Researcher: A tyrosine on one of the target's helices marks this site, with a loop rich in charged residues and glycines nearby. The target is an ATP-binding protein from Victivallis, possibly a single domain of it, and the binder is a nanobody.

Target: MYKEFLFHLPNDIGKLMQLAAEIRQLKEYEDLSPKTQYVLDLALEEMATNIIKYGYDEPGTRTIEISVGFNQKDLRLVLSDDGHEFNPLEAQAPAEAGIEERDIGGMGIYLTRNLVRSMEYERKENRNVLSICIDKE

Starting nanobody: QVQLQESGGGLVQAGGSLRLSCAASGSSSSNNIMGWYRQAPGKEREFVAAIDALEVTEYADSVKGRFTISRDNAKNTVYLQMNSLKPEDTAVYYCAVKLILDGGNHYWGQGTQVTVSS

Structure prediction before any mutation:
Amino acid sequence: MYKEFLFHLPNDIGKLMQLAAEIRQLKEYEDLSPKTQYVLDLALEEMATNIIKYGYDEPGTRTIEISVGFNQKDLRLVLSDDGHEFNPLEAQAPAEAGIEERDIGGMGIYLTRNLVRSMEYERKENRNVLSICIDKE
Amino acid sequence: QVQLQESGGGLVQAGGSLRLSCAASGSSSSNNIMGWYRQAPGKEREFVAAIDALEVTEYADSVKGRFTISRDNAKNTVYLQMNSLKPEDTAVYYCAVKLILDGGNHYWGQGTQVTVSS
Repeated sequence: MYKEFLFHLPNDIGKLMQLAAEIRQLKEYEDLSPKTQYVLDLALEEMATNIIKYGYDEPGTRTIEISVGFNQKDLRLVLSDDGHEFNPLEAQAPAEAGIEERDIGGMGIYLTRNLVRSMEYERKENRNVLSICIDKE
Repeated sequence: QVQLQESGGGLVQAGGSLRLSCAASGSSSSNNIMGWYRQAPGKEREFVAAIDALEVTEYADSVKGRFTISRDNAKNTVYLQMNSLKPEDTAVYYCAVKLILDGGNHYWGQGTQVTVSS
């Protein structure tokens, strides 16, 4: 059973730092090892920025739902967006992205997949849902 | 703003070795991902290798077993040891750095030429 915290992220990269600060103030986050904190931070940034950069045609007004759940052995990060259907697990950065953006997405996705226990994607009810499990140390 | 300075490129015979270096300046944080990409004439830029702050590495399939990425966090420098070089490794090699939780900011070097002759 997870103790869950729900957050709403505007589809705006500038707001991601504010959300990260809110998550870092949780007692459950502070109780994580530095390694687990880093893995959560990396997964959050890589997956949230992918949604913001590639999920929408128009900036600014949509909200990404983010859930962070904690239990004794692991934690779960879930990102849900109503943007364009996009499965980051089966593709590199979108081909239409600029060379700089493609390269950034490639590095982050590779490293995140090696650091987390699992990542699962589904498209349901017109939303992308990406679920990430991270082992605690 | 991060500045990247690459070095170590050059001309080498097939089967030989080169070591690339890239020093990052202008950032106080080692919480970053550093990596190497390459672009051969007429081809798209492709991923070569990356390493994160925990020294977890990832390699493109085409270089596994021949290339080794490493980093020195005290110098904020990433290295690419390239062994058993083949003519198809000929490309401009670019260093890249992505800062974690810094608004998605990323930085690229100017590139260094690696040429492998048969």

Modeller: That tyrosine is the target's Tyr38. Numbering runs sequentially along each chain, not by an antibody scheme. All structures and binding outcomes here are predictions, not measurements. Each variant is compared with the reference, the best design up to that point.

Researcher: What does L99Y/I100F do in CDR3? The binder's Leu99 grazes the target's Glu45, and its Ile100 rests against Leu42.

Modeller: The pair is predicted to weaken binding. No reliable pose emerges, so there are no new contacts to read. Two aromatic rings may be too bulky against this helix, but neither change can be singled out.

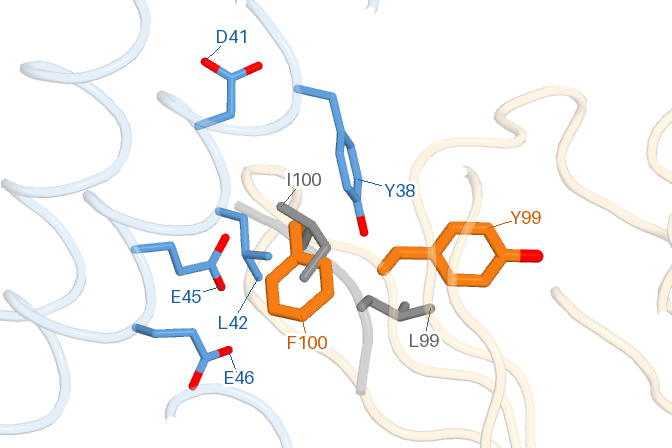
L99Y/I100F near the target's Leu42 and Glu45, with old side chains in gray, new ones in orange and target residues in blue. Throughout, dashed lines are the polar contacts of just the one model drawn; the discussion ignores those that don't recur across predictions.

Researcher: And L54S/D102L? Leu54 in CDR2 lies against the target's Lys35, Tyr38 and Leu115, while Asp102 in CDR3 only brushes Met17 and Glu45.

Modeller: Computed binding goes down, and the pose is too uncertain to interpret. Serine would offer that patch much less nonpolar surface, though the change at 102 could also be responsible.

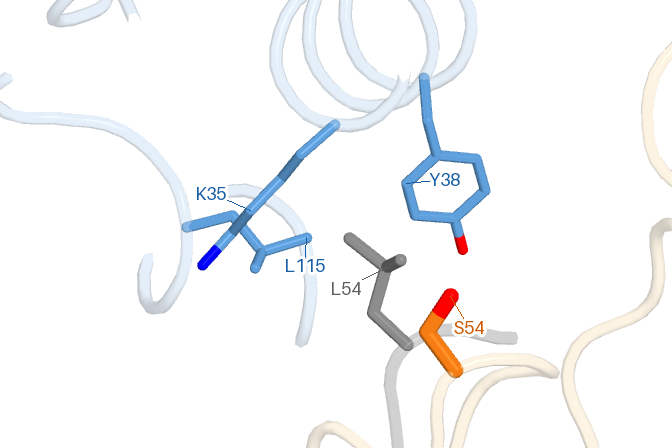
L54S beside the target's Lys35, Tyr38 and Leu115.

Researcher: What about E58I? The binder's Glu58, in CDR2, leans on the target's Tyr110.

Modeller: Predicted binding is stronger, and this becomes the reference. Ile58 keeps Tyr110 and adds the target's Met107 and Leu111, while the binder's Asp52 also reaches Leu111. This largely nonpolar patch probably suits a hydrocarbon side chain better than a carboxylate.

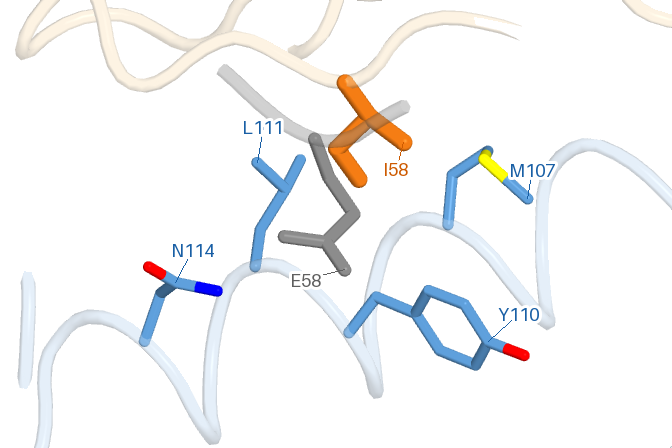
E58I with the target's Met107, Tyr110, Leu111 and Asn114.

Researcher: Then I58K/G104R replaces that isoleucine, along with CDR3's Gly104, whose backbone hydrogen-bonds to the target's Glu45.

Modeller: It ranks higher, and both changes are carried forward. Lys58 gives up the target's Leu111 but keeps Met107 and Tyr110 and hydrogen-bonds to the Gly105 backbone. Arg104 finds no lasting partner. The pose shifts, with the binder's framework Tyr37 also bonding to that backbone and its Ile33 meeting Met107. Lysine plausibly fits because its hydrocarbon stem covers the patch while its tip reaches a carbonyl, but the credit cannot be divided between the changes.

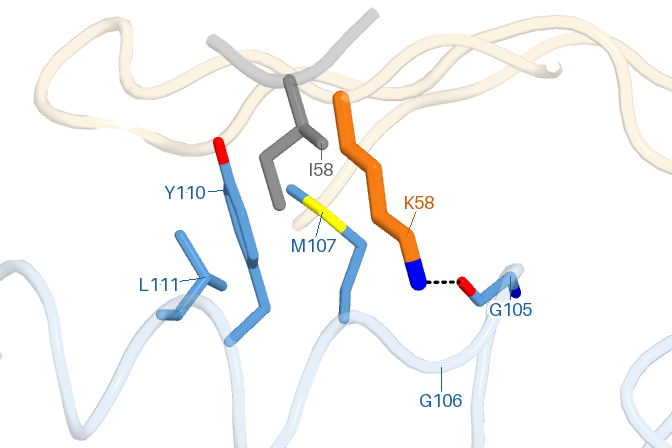
I58K with the target's Gly105, Met107 and Tyr110.

Researcher: How does N32M fare in CDR1? Asn32 has only a glancing contact with the target's Tyr38.

Modeller: Computed binding is essentially unchanged, so the reference stays. Met32 makes no persistent contact, and the binder's Tyr37 loses touch with the target's Ile99. Position 32 seems to contribute little with either side chain.

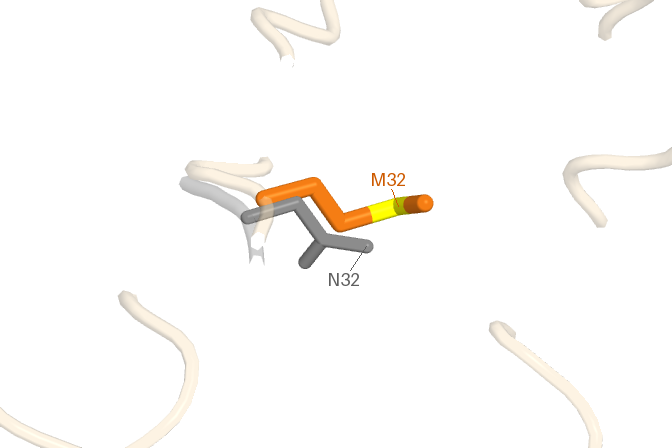
N32M, with no target residue close enough to draw.

Researcher: And N31I next door, where the asparagine sits against the target's Tyr38?

Modeller: That is predicted to weaken binding. Ile31 has no steady hold on the target, and the binder's Asn32 takes over at Tyr38. The binder's Arg104 gains a salt bridge to Glu46, but its Tyr37 loses the target's Ile104. A branched, nonpolar side chain may sit poorly at this edge, although the mixed contact changes leave the cause unclear.

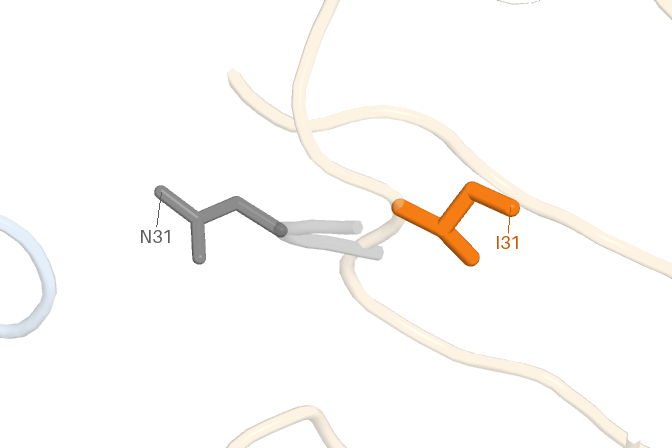
N31I, with the old binder laid onto the new pose and no target residue close enough to draw.

Researcher: What happens with H106L? CDR3's His106 hydrogen-bonds to the backbone of the target's Glu100 and Glu101, and touches Glu101 and Ile104.

Modeller: Computed binding goes up, and Leu106 joins the reference. It lies along the target's loop from Glu101 to Ile104, with a backbone-to-backbone hydrogen bond to Glu101. The binder's Gly103 backbone now bonds to Arg102, and its Phe47 meets Ile104. Leucine's shape probably lets the two loops settle together, with the main chain supplying the polar bonds.

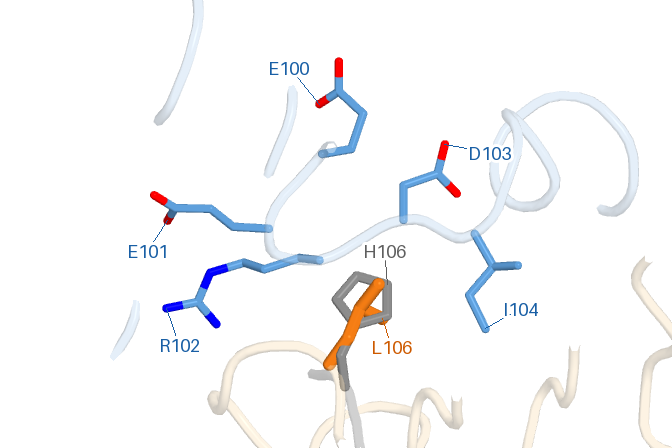
H106L beside the target's loop from Glu100 to Ile104.

Researcher: What of I51V in CDR2? Ile51 just skims the target's Met107.

Modeller: Predicted binding holds about level, and the change is not kept. Val51 skims Met107 too, so the missing carbon apparently matters little.

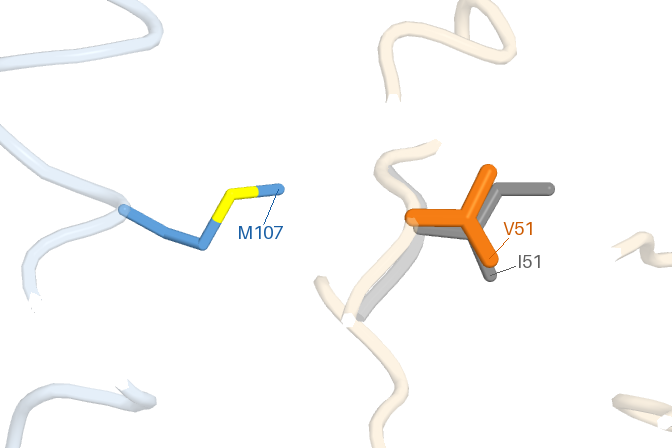
I51V near the target's Met107.

Researcher: Consider I33D/D52S. CDR1's Ile33 contacts the target's Ile104, Met107 and Leu111. CDR2's Asp52 hydrogen-bonds to Tyr38 and lies against both it and Leu111.

Modeller: Predicted binding is much weaker. Asp33 picks up a hydrogen bond to the target's Tyr38 but abandons the nonpolar cluster, and Ser52 makes only faint contacts. The binder's Val56 and Lys58 both lose Tyr110. A charge beside that cluster and a shorter side chain at 52 could each be costly, and this variant cannot separate them.

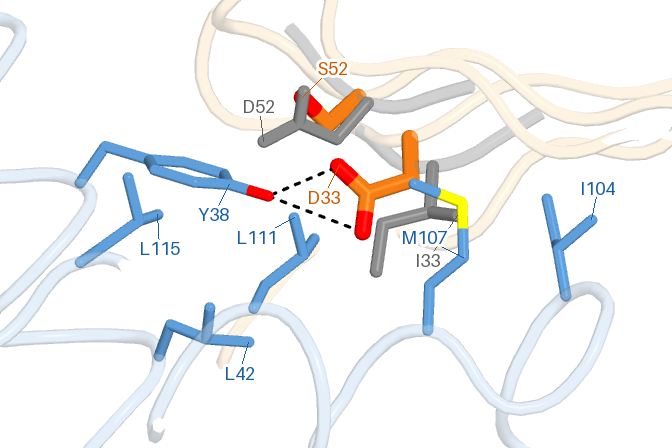
I33D/D52S with the target's Tyr38, Ile104, Met107 and Leu111.

Researcher: How about L54D/L106F? The binder's Leu54 covers the target's Lys35, Tyr38 and Leu115, and its Leu106 follows the loop from Glu101 to Ile104.

Modeller: This ranks far lower. Asp54 forms a salt bridge with the target's Lys35 but leaves Tyr38 and Leu115. Phe106 retains Arg102 and Ile104, without the backbone bond to Glu101. An exposed salt bridge probably cannot repay the fit lost across the two sites.

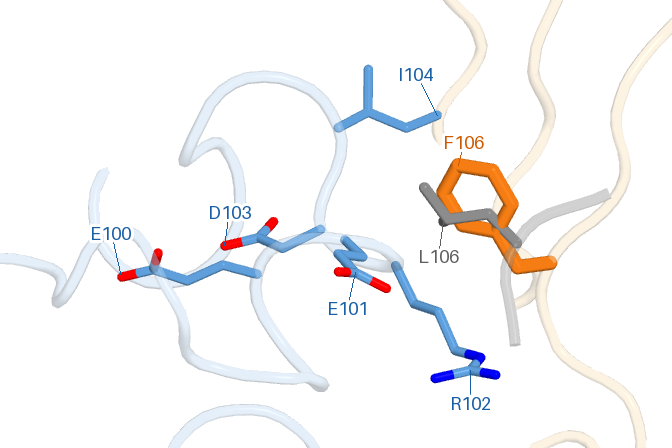
L106F beside the target's loop from Glu100 to Ile104.

Researcher: And L106E, replacing the same leucine along the target's loop?

Modeller: Computed binding goes down sharply. Glu106 still touches the target's Ile104 and hydrogen-bonds to the Gly105 backbone, but it sits close to Asp103 and loses the bond to Glu101. The binder's Tyr37 also loses its bond to Gly105. Repulsion between the neighboring carboxylates is a likely cause.

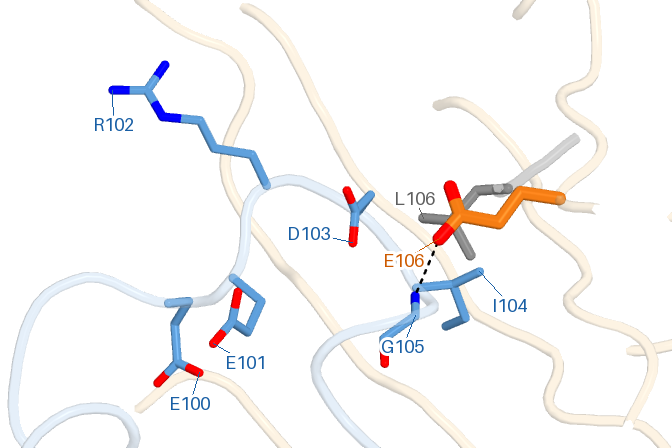
L106E with the target's Glu101, Asp103, Ile104 and Gly105.

Researcher: What does L101N do? CDR3's Leu101 nestles among the target's Met17, Ala20, Arg24, Asp41 and Glu45, with a backbone hydrogen bond to Glu45.

Modeller: It is predicted to weaken binding. Asn101 keeps only the backbone bond, and the binder's Leu106 loses its bond to the target's Glu101. Despite the charged residues around it, this recess between helices seems to need a nonpolar filling.

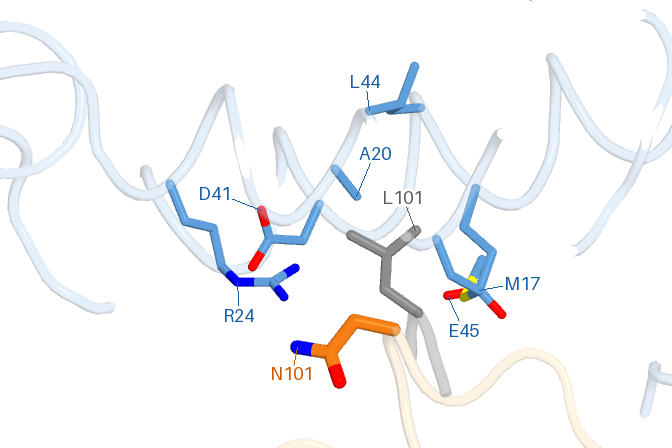
L101N with the target's Met17, Ala20, Arg24, Asp41 and Glu45.

Researcher: And K58Y? The binder's Lys58 runs past the target's Met107 and Tyr110 to bond with the Gly105 backbone.

Modeller: The variant ranks much lower. Tyr58 holds only Met107, and the pose shifts. The binder's framework loosens too, with Tyr37, Arg45 and Phe47 each losing a contact with the target's loop. A rigid ring apparently cannot settle where isoleucine and lysine can.

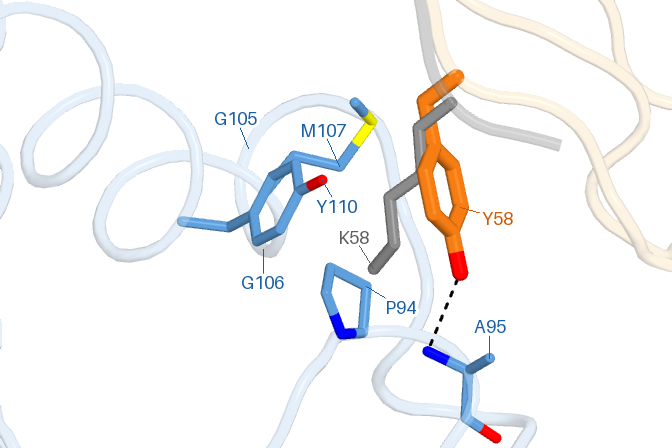
K58Y with the target's Gly105, Met107 and Tyr110.

Researcher: What about D52K/D102E? The binder's Asp52 bonds to the target's Tyr38 and touches Leu111, while its Asp102 is in marginal contact with Met17 and Glu45.

Modeller: Predicted binding is far weaker, and no dependable pose is found. A long, positive lysine would be a poor substitute for the short acceptor beside the tyrosine hydroxyl. That remains a guess, since position 102 changes as well.

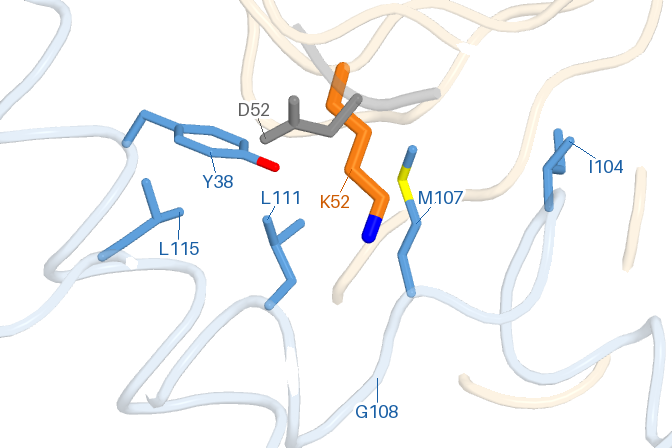
D52K with the target's Tyr38, Met107 and Leu111.

Researcher: How does V56I compare? CDR2's Val56 rests on the target's Tyr110 and Leu111.

Modeller: It ranks about the same, so valine stays. Ile56 keeps those contacts and extends to the target's Leu115. There seems to be room for the extra carbon, but little reward for it.

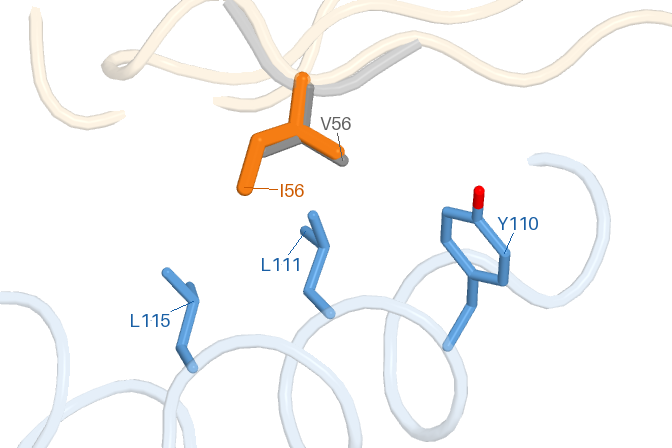
V56I with the target's Tyr110, Leu111 and Leu115.

Researcher: And A96K, at the base of CDR3, where the alanine touches the target's Ile104?

Modeller: Computed binding goes down. Lys96 keeps Ile104 and hydrogen-bonds to the backbone of the target's Ile99 and Asp103. However, the binder's Tyr37 loses Ile104, its Asn105 loses Glu101, and its Leu106 loses the backbone bond to Glu101. The long side chain probably makes its own bonds by nudging the loop away from other partners.

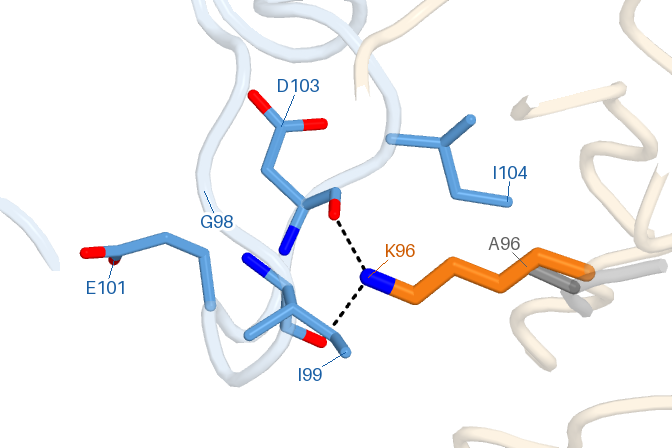
A96K with the target's Ile99, Glu101, Asp103 and Ile104.

Researcher: What about L106F by itself, replacing the leucine that lines the target's Glu101 to Ile104?

Modeller: Predicted binding is weaker. Phe106 touches the target's Glu100 and Arg102 through Ile104, but the backbone bond to Glu101 goes, as does the bond from the binder's Gly103 to Arg102. A new salt bridge between the binder's Lys98 and Asp103 does not compensate. The ring seems to disturb how the loops pair. The drop is smaller than with L54D/L106F, suggesting that Asp54 carries a cost of its own there.

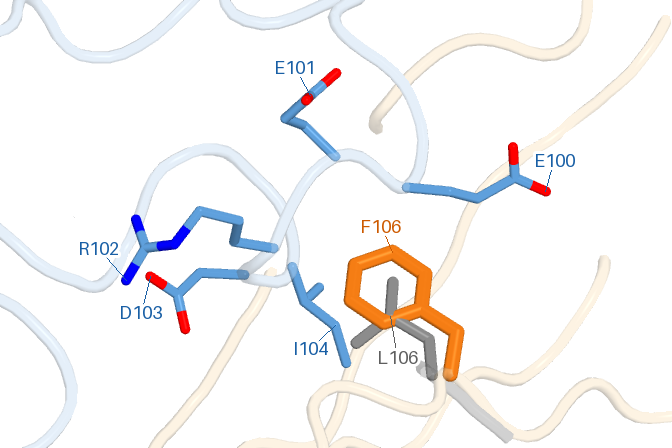
L106F alone beside the target's loop from Glu100 to Ile104.

Researcher: Which design comes out best overall?

Modeller: The one carrying E58K/G104R/H106L. Its predicted binding is far stronger than the starting nanobody's, and its modelled interface is confident.

Final nanobody: QVQLQESGGGLVQAGGSLRLSCAASGSSSSNNIMGWYRQAPGKEREFVAAIDALEVTKYADSVKGRFTISRDNAKNTVYLQMNSLKPEDTAVYYCAVKLILDGRNLYWGQGTQVTVSS

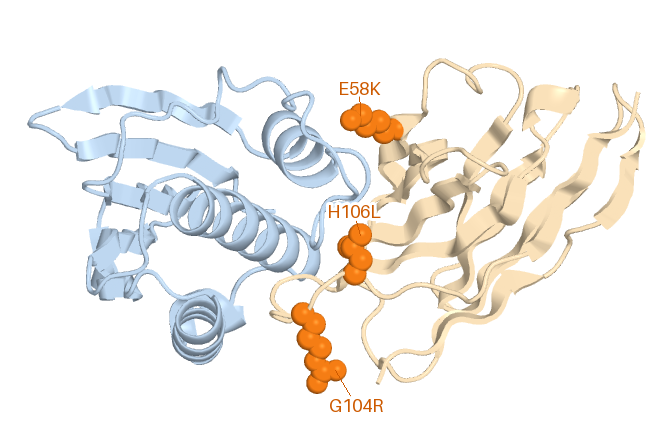
The final complex, with the target in pale blue, the binder in pale orange and side chains that differ from the start as orange spheres.

Researcher: So what does this target want from a binder?

Modeller: On the helices, the predictions favor aliphatic side chains. The clearest case is the binder's Leu101, in the recess by the target's Met17 and Ala20. They also favor keeping Ile33 against Met107 and Leu111, Leu54 against Tyr38 and Leu115, and Asp52 bonded to Tyr38, though that evidence comes from paired changes. The binder's Asn31 is preferred over isoleucine beside Tyr38.

Along the target's loop, they favor backbone hydrogen bonds and a close fit around Ile104. That means leucine at binder position 106, a small residue at 96 and, alongside Arg104, a lysine at 58 that reaches the target's Gly105. Binder positions 32, 51 and 56 tolerate the substitutions tried, without gain.

The predictions argue against aromatic rings at 58 or 106, an acid near the target's Asp103, and polar replacements for the nonpolar anchors. Here, a new hydrogen bond or salt bridge seldom makes up for the fit it disrupts.